A patch of protein surface that mixes greasy aromatic rings with a crowd of positive charges asks two things of a binder at once. The rings want snug, nonpolar company, while the arginines and lysines want acidic partners. Here both sit on helices, beside a strand edge and a glycine-rich loop that offer mostly backbone to hold on to.

The target is the molybdenum transport regulatory protein ModE from Bacteria, a transcription factor that responds to molybdate. The binder is a nanobody, a single antibody domain that reaches its target mainly through three loops, CDR1, CDR2 and CDR3. Residues are numbered sequentially along each chain as shown.

Target: MKKRGRKALKDPHHFCVTGGGKHEGYELKGKIWIDGNEGTFLGYGRIALLEKIKQYGSISKAAKSINMSYRQAWRLISSMNRQAGKPFVETQIGGKNGGGTKLTEAGEKAIEQFWRIHKKFKKFLSKEIKNFEI

Starting nanobody: QVQLVESGGGLVQPGGRLRLSCAASGFTEPIEVMQWYRQSPGTERELVAAINGSGSLTDYGDSVKGRFTISRDNAKTTVYLEMNSLKPEDTATYYCSALAGDFTYWGRGTQVTVSS

Co-folded model of the target and the binder:
Amino acid sequence: MKKRGRKALKDPHHFCVTGGGKHEGYELKGKIWIDGNEGTFLGYGRIALLEKIKQYGSISKAAKSINMSYRQAWRLISSMNRQAGKPFVETQIGGKNGGGTKLTEAGEKAIEQFWRIHKKFKKFLSKEIKNFEI
Amino acid sequence: QVQLVESGGGLVQPGGRLRLSCAASGFTEPIEVMQWYRQSPGTERELVAAINGSGSLTDYGDSVKGRFTISRDNAKTTVYLEMNSLKPEDTATYYCSALAGDFTYWGRGTQVTVSS
């Protein structure tokens, strides 16, 4: 298949929505992601992929576990590495299991920071719906 | 004109070795990933190995991990698959694939047959 145009690479979980919980029959909902210079840098889908890579030590297994194509997984990894200017994922050369794939320190930090922001966002949603008056 | 040309396939005995090559040419965009897939009649294509453009990140299918090694040359125009400890189950057509831009490109394949 030939190239069809230039688009920023989107997060595969772009439609994920977070709720703050219900308050008197209402619930404030939202979603977050972090853009870089090429579009989405971090989002729920990219973080899920990184977490599964950490868990399985394999890009192929990680992608399968979240119903993501192998091609998409590689494109997301490439995008994150490029936008960060340093690798989030690297090959582990070793004799134990014949090598594998692991997160770098930067990749692990990206997961931590995204969930830290997400937790504050969820608390914001929960708190602000309590101030909703009509 | 984009081309991916595989070579190095053939007939080999169990326990033997082969080296496959994939020469890439005609790409106007950087190749982000080069891959080897294989397919036996009546099955779906199966990932064998993958390597990124710099050679710093590789990935392997479970059935070949520890036996096969993917690598790139210094010019980054040719990708290799070193295949050791070959088994009859490795018999398949091996395809080179490249991710460049928004597209995945495929070679025509090279046959590997492992039989006594």
């Amino acid at each position: 298949m030939k190239k069809r145009g230039r688009k920023a690479l989107k997060d595969p979980h772009h439609f994920c929505v977070t709720g703050g919980g219900k308050h008197e029959g209402y619930e404030l909902k939202g979603k977050i992601w972090i853009d870089g210079n090429e579009g989405t840098f971090l989002g729920y889908g990219r973080i899920a992929l990184l977490e599964k890579i950490k868990q399985y030590g394999s890009i192929s297994k990680a992608a399968k576990s979240i119903n993501m194509s192998y091609r998409q997984a590689w494109r997301l990894i490439s995008s994150m590495n490029r936008q960060a200017g340093k690798p989030f994922v690297e090959t582990q050369i070793g004799g134990k299991n014949g090598g594998g794939t692991k997160l770098t320190e930067a990749g692990e930090k990206a997961i931590e920071q995204f969930w830290r922001i997400h937790k504050k966002f969820k608390k914001f949603l929960s708190k602000e719906i309590k101030n909703f008056e009509i | 004109q984009v081309q991916l040309v595989e070579s190095g396939g053939g007939l080999v005995q169990p326990g033997g070795r082969l080296r496959l090559s994939c020469a890439a040419s005609g790409f106007t965009e950087p190749i982000e990933v080069m891959q080897w897939y294989r397919q036996s009649p009546g099955t779906e294509r199966e990932l064998v190995a993958a390597i990124n453009g710099s050679g710093s990140l590789t990935d392997y299918g479970d059935s070949v991990k520890g036996r096969f090694t993917i690598s790139r040359d210094n010019a980054k125009t040719t990708v290799y698959l070193e295949m050791n400890s070959l088994k009859p189950e490795d018999t398949a057509t091996y395809y080179c694939s490249a991710l460049a831009g928004d597209f995945t490109y495929w070679g025509r394949g090279t046959q590997v047959t492992v039989s006594s």

Every structure and every outcome below is computed; nothing was measured. Each variant is compared with the incumbent, the best design so far, and replaces it only if it ranks better.

### Tyrosine at position 59

What happens when the binder's Asp59, in CDR2, becomes tyrosine (D59Y)? The variant ranks worse, and the starting design remains the incumbent. There, the side chain of Asp59 hydrogen-bonds to the backbone of the target's Ile59 and Ser60 and to Tyr70. With tyrosine, the model settles on no trustworthy arrangement, so the new contacts are unknown. A likely reason is that a bulky ring cannot stand in for a small, charged hydrogen-bonding group.

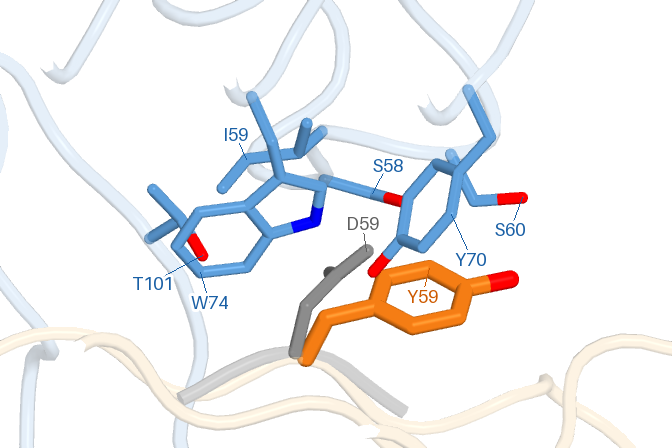
D59Y laid onto the earlier design's pose, with the old side chain in gray, the new one in orange and target residues including Ile59, Ser60 and Tyr70 in blue. Only one of the repeated predictions is pictured each time, with dashes for its possible hydrogen bonds; the text counts only contacts that most of the models share.

### Aspartate at 52, valine at 105

Can two mutations made together, N52D in CDR2 and Y105V in CDR3, improve on the start? This variant ranks better and becomes the incumbent, so both mutations are carried forward. Neither site was doing much: binder residue 52 only grazes the target's Trp74 before and after, and Tyr105 gives up a marginal touch on Met1. Elsewhere, the backbones of the binder's Ser56 and Asp102 gain hydrogen bonds to the target's Thr91 and Arg71. The contacts do not show which mutation matters.

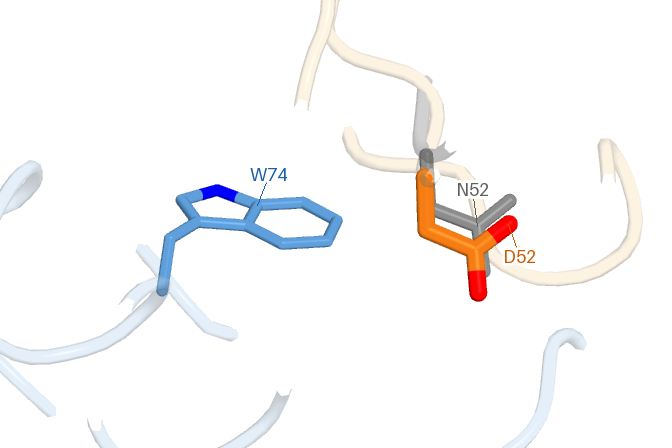
N52D in CDR2, shown with the target's Trp74.

### Isoleucine at 28, lysine at 58

Does the binder gain from T28I in CDR1 combined with T58K in CDR2? The pair ranks worse, and the incumbent stays. Thr28 has no steady contact to lose, whereas Thr58 hydrogen-bonds to the target's Thr91 through both backbone and side chain. Neither new residue is placed reliably by the model. Since the mutations came together, the result cannot be pinned on either one.

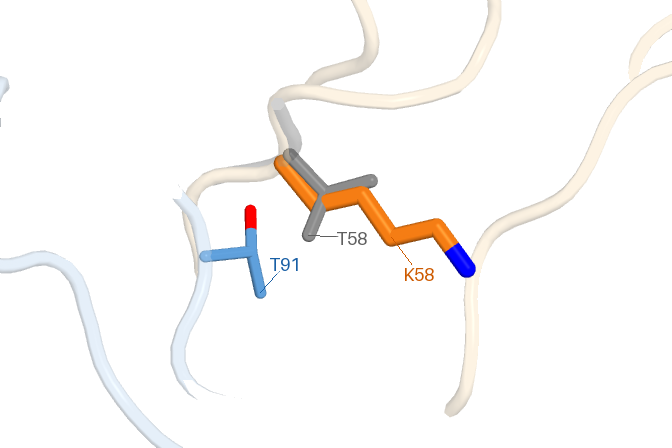
T58K in CDR2, shown with the target's Thr91.

### Aspartate at position 104

Would an acidic residue near the target's arginines help, as in T104D in CDR3? The predicted effect is close to neutral: the variant ranks about level with the incumbent, which is kept. Thr104 hydrogen-bonds to Arg71 of the target, and aspartate upgrades that to a salt bridge. Yet the binder's Asp102 loses its own salt bridge to Arg75 and its backbone hydrogen bond to Arg71. The new charge pairing is probably offset by the one given up.

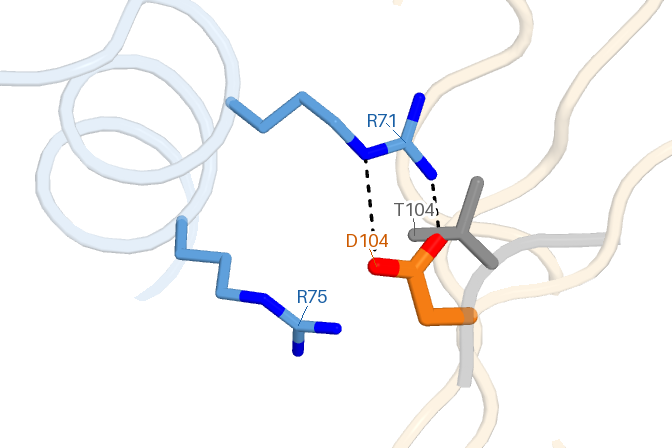
T104D in CDR3, shown with the target's Arg71 and Arg75.

### Valine at 59, glutamate at 99

What if CDR2 and CDR3 change together, through D59V and L99E? The modelled interface deteriorates badly; this variant ranks far worse, and the incumbent holds. Asp59 had been hydrogen-bonding to the target's Ser60 backbone and to Tyr70, while the binder's Leu99 lay against Arg71 and Arg75. No reliable pose emerges for either replacement. Valine's side chain cannot form hydrogen bonds, which may be part of the trouble, but the shares of the two mutations remain unknown.

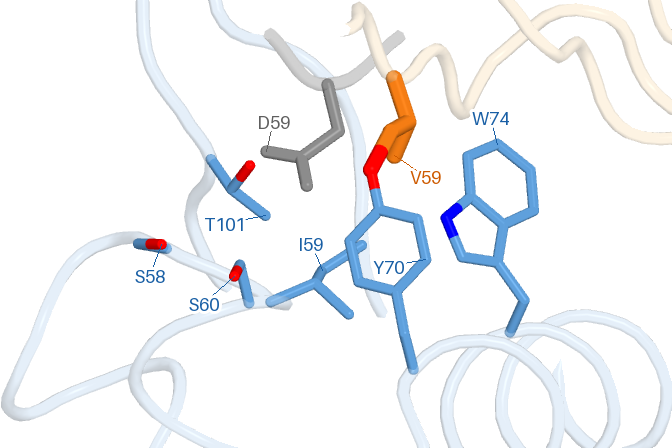
D59V in CDR2, shown with target residues including Ile59, Ser60 and Tyr70.

### Glutamate at position 58

Does CDR2 accept a negative charge at position 58, through T58E? The variant is predicted to bind more weakly, and the incumbent is unchanged. The binder's Thr58 again supplies backbone and side-chain hydrogen bonds to the target's Thr91, and glutamate has no dependable modelled position to compare with it. One possible reason is charge, since Thr91 is next in sequence to the target's own acidic Glu90.

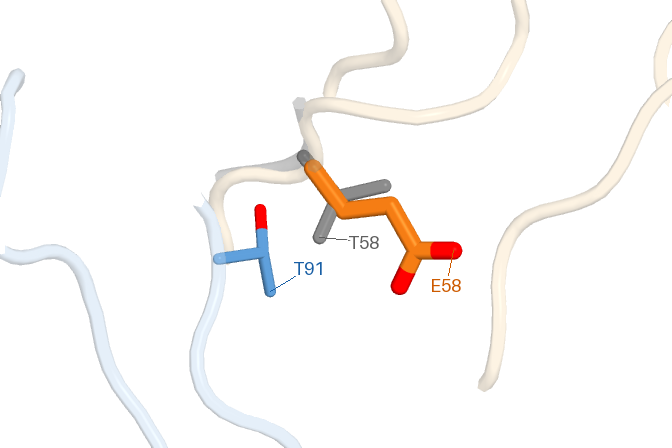
T58E in CDR2, shown with the target's Thr91.

### Phenylalanine at position 29

Can an aromatic ring replace the acid at position 29 in CDR1, as in E29F? The variant ranks far lower than the incumbent, which stays in place. In the incumbent, the binder's Glu29 forms a salt bridge with Arg6, in a loop of the target. The model gives no credible placement for phenylalanine, but an uncharged ring cannot form that salt bridge, and this probably contributes to the large predicted loss.

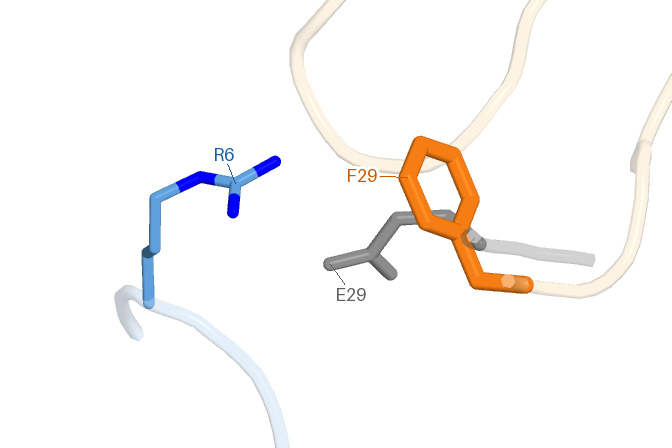
E29F in CDR1, laid onto the earlier design's pose and shown with the target's Arg6.

### Threonine at position 56

What does one extra methyl group do in CDR2, where S56T swaps one small hydroxyl residue for another? The variant ranks better and becomes the new incumbent, carrying threonine forward. The contacts do not explain why. The backbone of the binder's Ser56 hydrogen-bonds to the target's Thr91, while Thr56 merely brushes against that residue. On paper this looks like a loss, so the source of the predicted gain stays open.

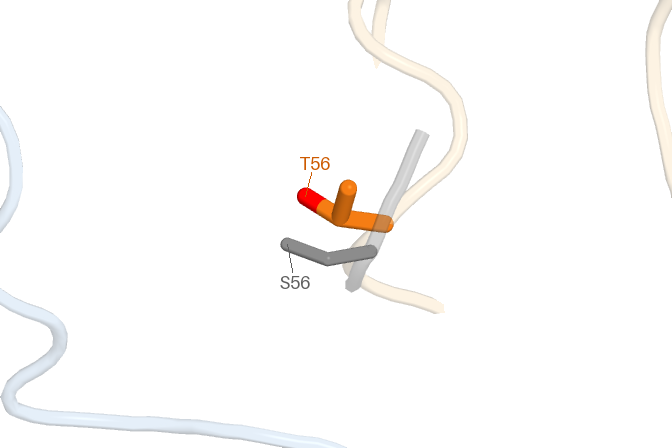
S56T in CDR2, where no target residue is close enough to be drawn.

### Lysine at position 58, alone

How does T58K fare without a partner mutation, now that threonine occupies position 56? It is predicted to bind more tightly, and this variant takes over as the incumbent with Lys58 on board. The backbone hydrogen bonds from binder residue 58 to the target's Thr91 and Thr101 persist, and the lysine side chain now also rests against Thr91. Nearby, the binder's Tyr60 meets Gly99 and its Lys65 hydrogen-bonds to the backbone of Gly57. A longer, positively charged side chain seems to suit this spot. The earlier pairing with T28I ranked worse, but that variant also had serine at position 56, so the cause of the difference is unsettled.

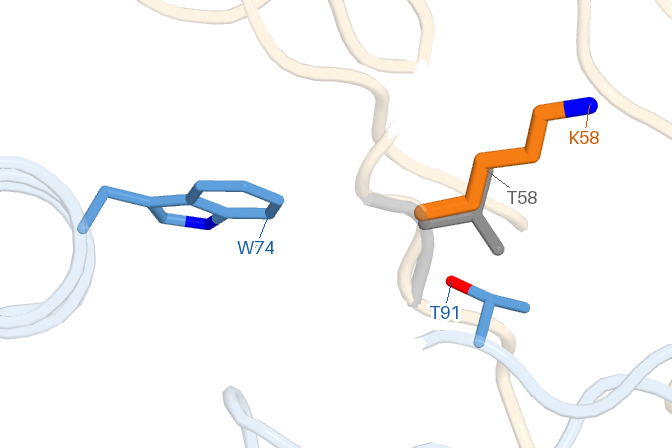
T58K in CDR2, shown with the target's Trp74 and Thr91.

### Aspartate at 32, glycine at 57

What follows from shortening two side chains at once, with E32D in CDR1 and L57G in CDR2? The outcome is a large predicted loss, and the incumbent survives. Its Glu32 forms salt bridges with the target's Arg71 and Arg75, and its Leu57 nestles among Ile59, Trp74, Val89 and Glu90. Neither replacement has a pose worth trusting. Glycine has no side chain to fill that nonpolar site, a plausible factor, though the effect of E32D cannot be separated out.

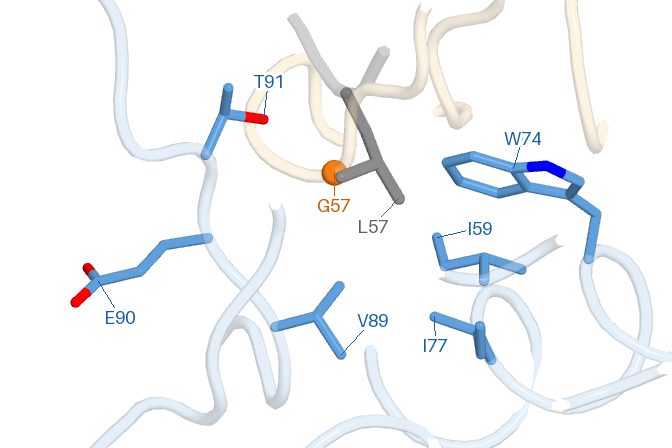
L57G in CDR2, shown with target residues including Ile59, Trp74, Val89 and Glu90.

### Valine at position 99

Can CDR3 manage with a smaller nonpolar residue, as in L99V? The variant ranks far worse, leaving the incumbent in place. Both leucine and valine touch the target's Arg71, so the direct contact barely changes. The differences lie elsewhere: the binder's Lys58, Tyr60 and Lys65 lose their contacts with Thr91, Gly99 and the Gly57 backbone, despite new backbone hydrogen bonds from Thr56 and Asp102. Valine's smaller size may leave the site underfilled.

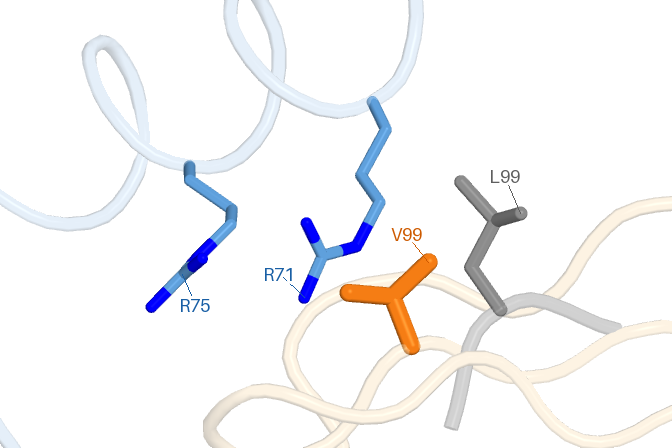
L99V in CDR3, shown with the target's Arg71 and Arg75.

### Phenylalanine at position 99

And if the same CDR3 position grows instead, through L99F? The modelled interface improves, and the phenylalanine variant becomes the incumbent. Where the binder's Leu99 touched only Arg71 of the target, Phe99 covers both Tyr70 and Arg71. The larger aromatic side chain probably fills this helical surface better, in keeping with the loss predicted for valine.

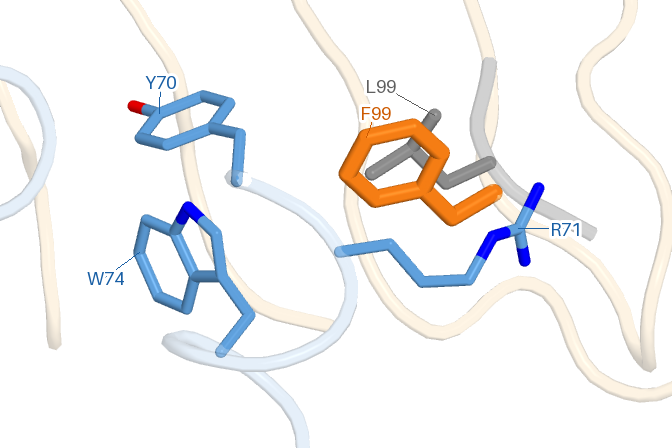
L99F in CDR3, shown with the target's Tyr70, Arg71 and Trp74.

### Tryptophan at position 99

Is a still larger ring an advantage, as F99W would test? The predicted effect is negative, and phenylalanine is retained in the incumbent. Tryptophan keeps the contacts with the target's Tyr70 and Arg71 and adds Trp74. The binder's Glu32 also gains a salt bridge with Arg71, but its Gln35 loses contact with Tyr70 and its Asp102 loses the salt bridge with Arg75. The extra bulk may cost more in neighboring contacts than it brings.

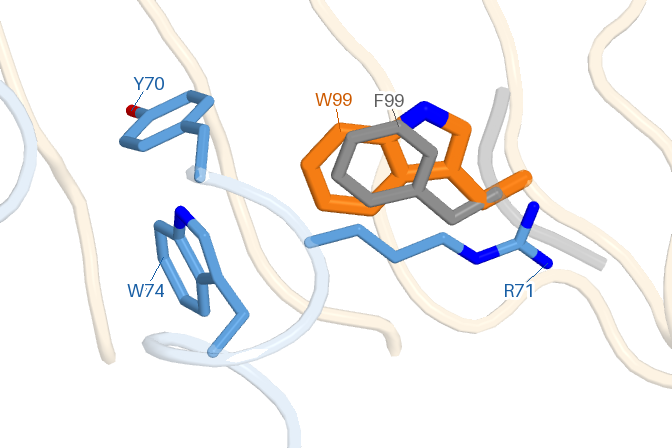
F99W in CDR3, shown with the target's Tyr70, Arg71 and Trp74.

### Phenylalanine at position 57

Does CDR2 also welcome a ring, with L57F? This variant ranks far below the incumbent, which continues unchanged. The binder's Leu57 touches the target's Ile59, Trp74, Val89 and Glu90. Phenylalanine keeps the last three and picks up Pro87, but gives up Ile59, and the binder's Tyr60 loses Gly99. The site between helix and strand is perhaps too tight for the larger side chain.

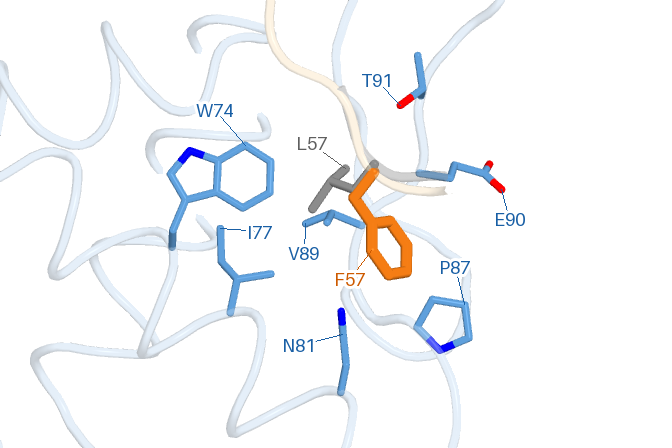
L57F in CDR2, shown with target residues including Trp74, Pro87, Val89 and Glu90.

### Asparagine at 52, aspartate at 103

What do D52N, which restores the original CDR2 residue, and F103D in CDR3 do together? The variant ranks about even with the incumbent, so neither mutation is adopted. Binder residue 52 touches the target's Trp74 either way, and residue 103 keeps its backbone hydrogen bond to Arg71. That bond does not depend on the side chain, which may be why the swap at 103 matters little, although two opposing effects could also cancel.

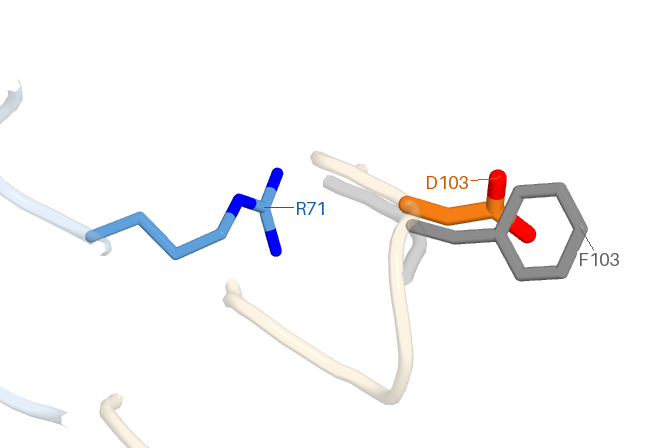
F103D in CDR3, shown with the target's Arg71.

### Tyrosine at position 32

Could an aromatic residue do the work of the acid in CDR1, as in E32Y? The variant ranks lower, and the incumbent keeps its glutamate. The binder's Glu32 forms salt bridges with the target's Arg6 and Arg75, whereas Tyr32 only lies against Arg75. Losing a negative charge between two arginines is the likely reason, and a new backbone hydrogen bond from Thr56 to Thr91 does not make up for it.

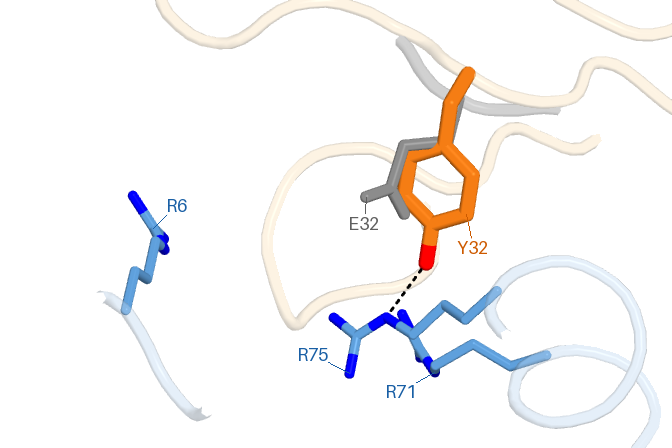
E32Y in CDR1, shown with the target's Arg6, Arg71 and Arg75.

### The final design

The last incumbent is the overall best, and it ranks far better than the starting nanobody. It carries N52D, Y105V, S56T, T58K and L99F, and its predicted interface is modelled with confidence.

Final nanobody: QVQLVESGGGLVQPGGRLRLSCAASGFTEPIEVMQWYRQSPGTERELVAAIDGSGTLKDYGDSVKGRFTISRDNAKTTVYLEMNSLKPEDTATYYCSAFAGDFTVWGRGTQVTVSS

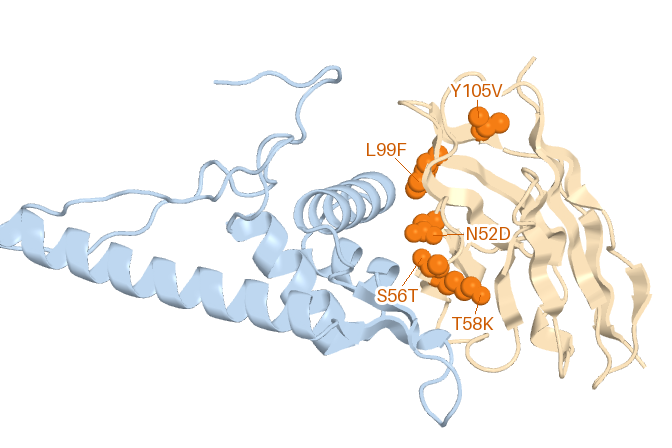
The whole final complex, with the target in pale blue, the binder in pale orange and the side chains that differ from the start as orange spheres.

### What this target wants from a binder

The predictions favor a nonpolar center with acids around it. At position 99, facing the target's Tyr70 and Arg71, phenylalanine ranks above leucine and tryptophan, and valine does badly. Position 57 favors leucine, which fits among Ile59, Trp74, Val89 and Glu90; phenylalanine is predicted to be much worse, and glycine failed only as part of a pair.

Acids are best kept where they already meet the arginines. Glu32 outranks tyrosine, and Glu29 outranks phenylalanine by a wide margin. More acid is not automatically better, as the neutral result for T104D shows. Asp59 also looks worth keeping for its hydrogen bonds to the helix: tyrosine ranks worse there, and valine did so alongside a second mutation.

Along the strand, position 58 favors lysine over threonine in the later background and disfavors glutamate. Threonine at 56 helps for reasons the contacts do not reveal, and the separate roles of Asp52 and Val105 remain unresolved. The things to avoid are oversized rings in filled sites, undersized side chains at position 99, and the loss of an acid that already pairs with an arginine.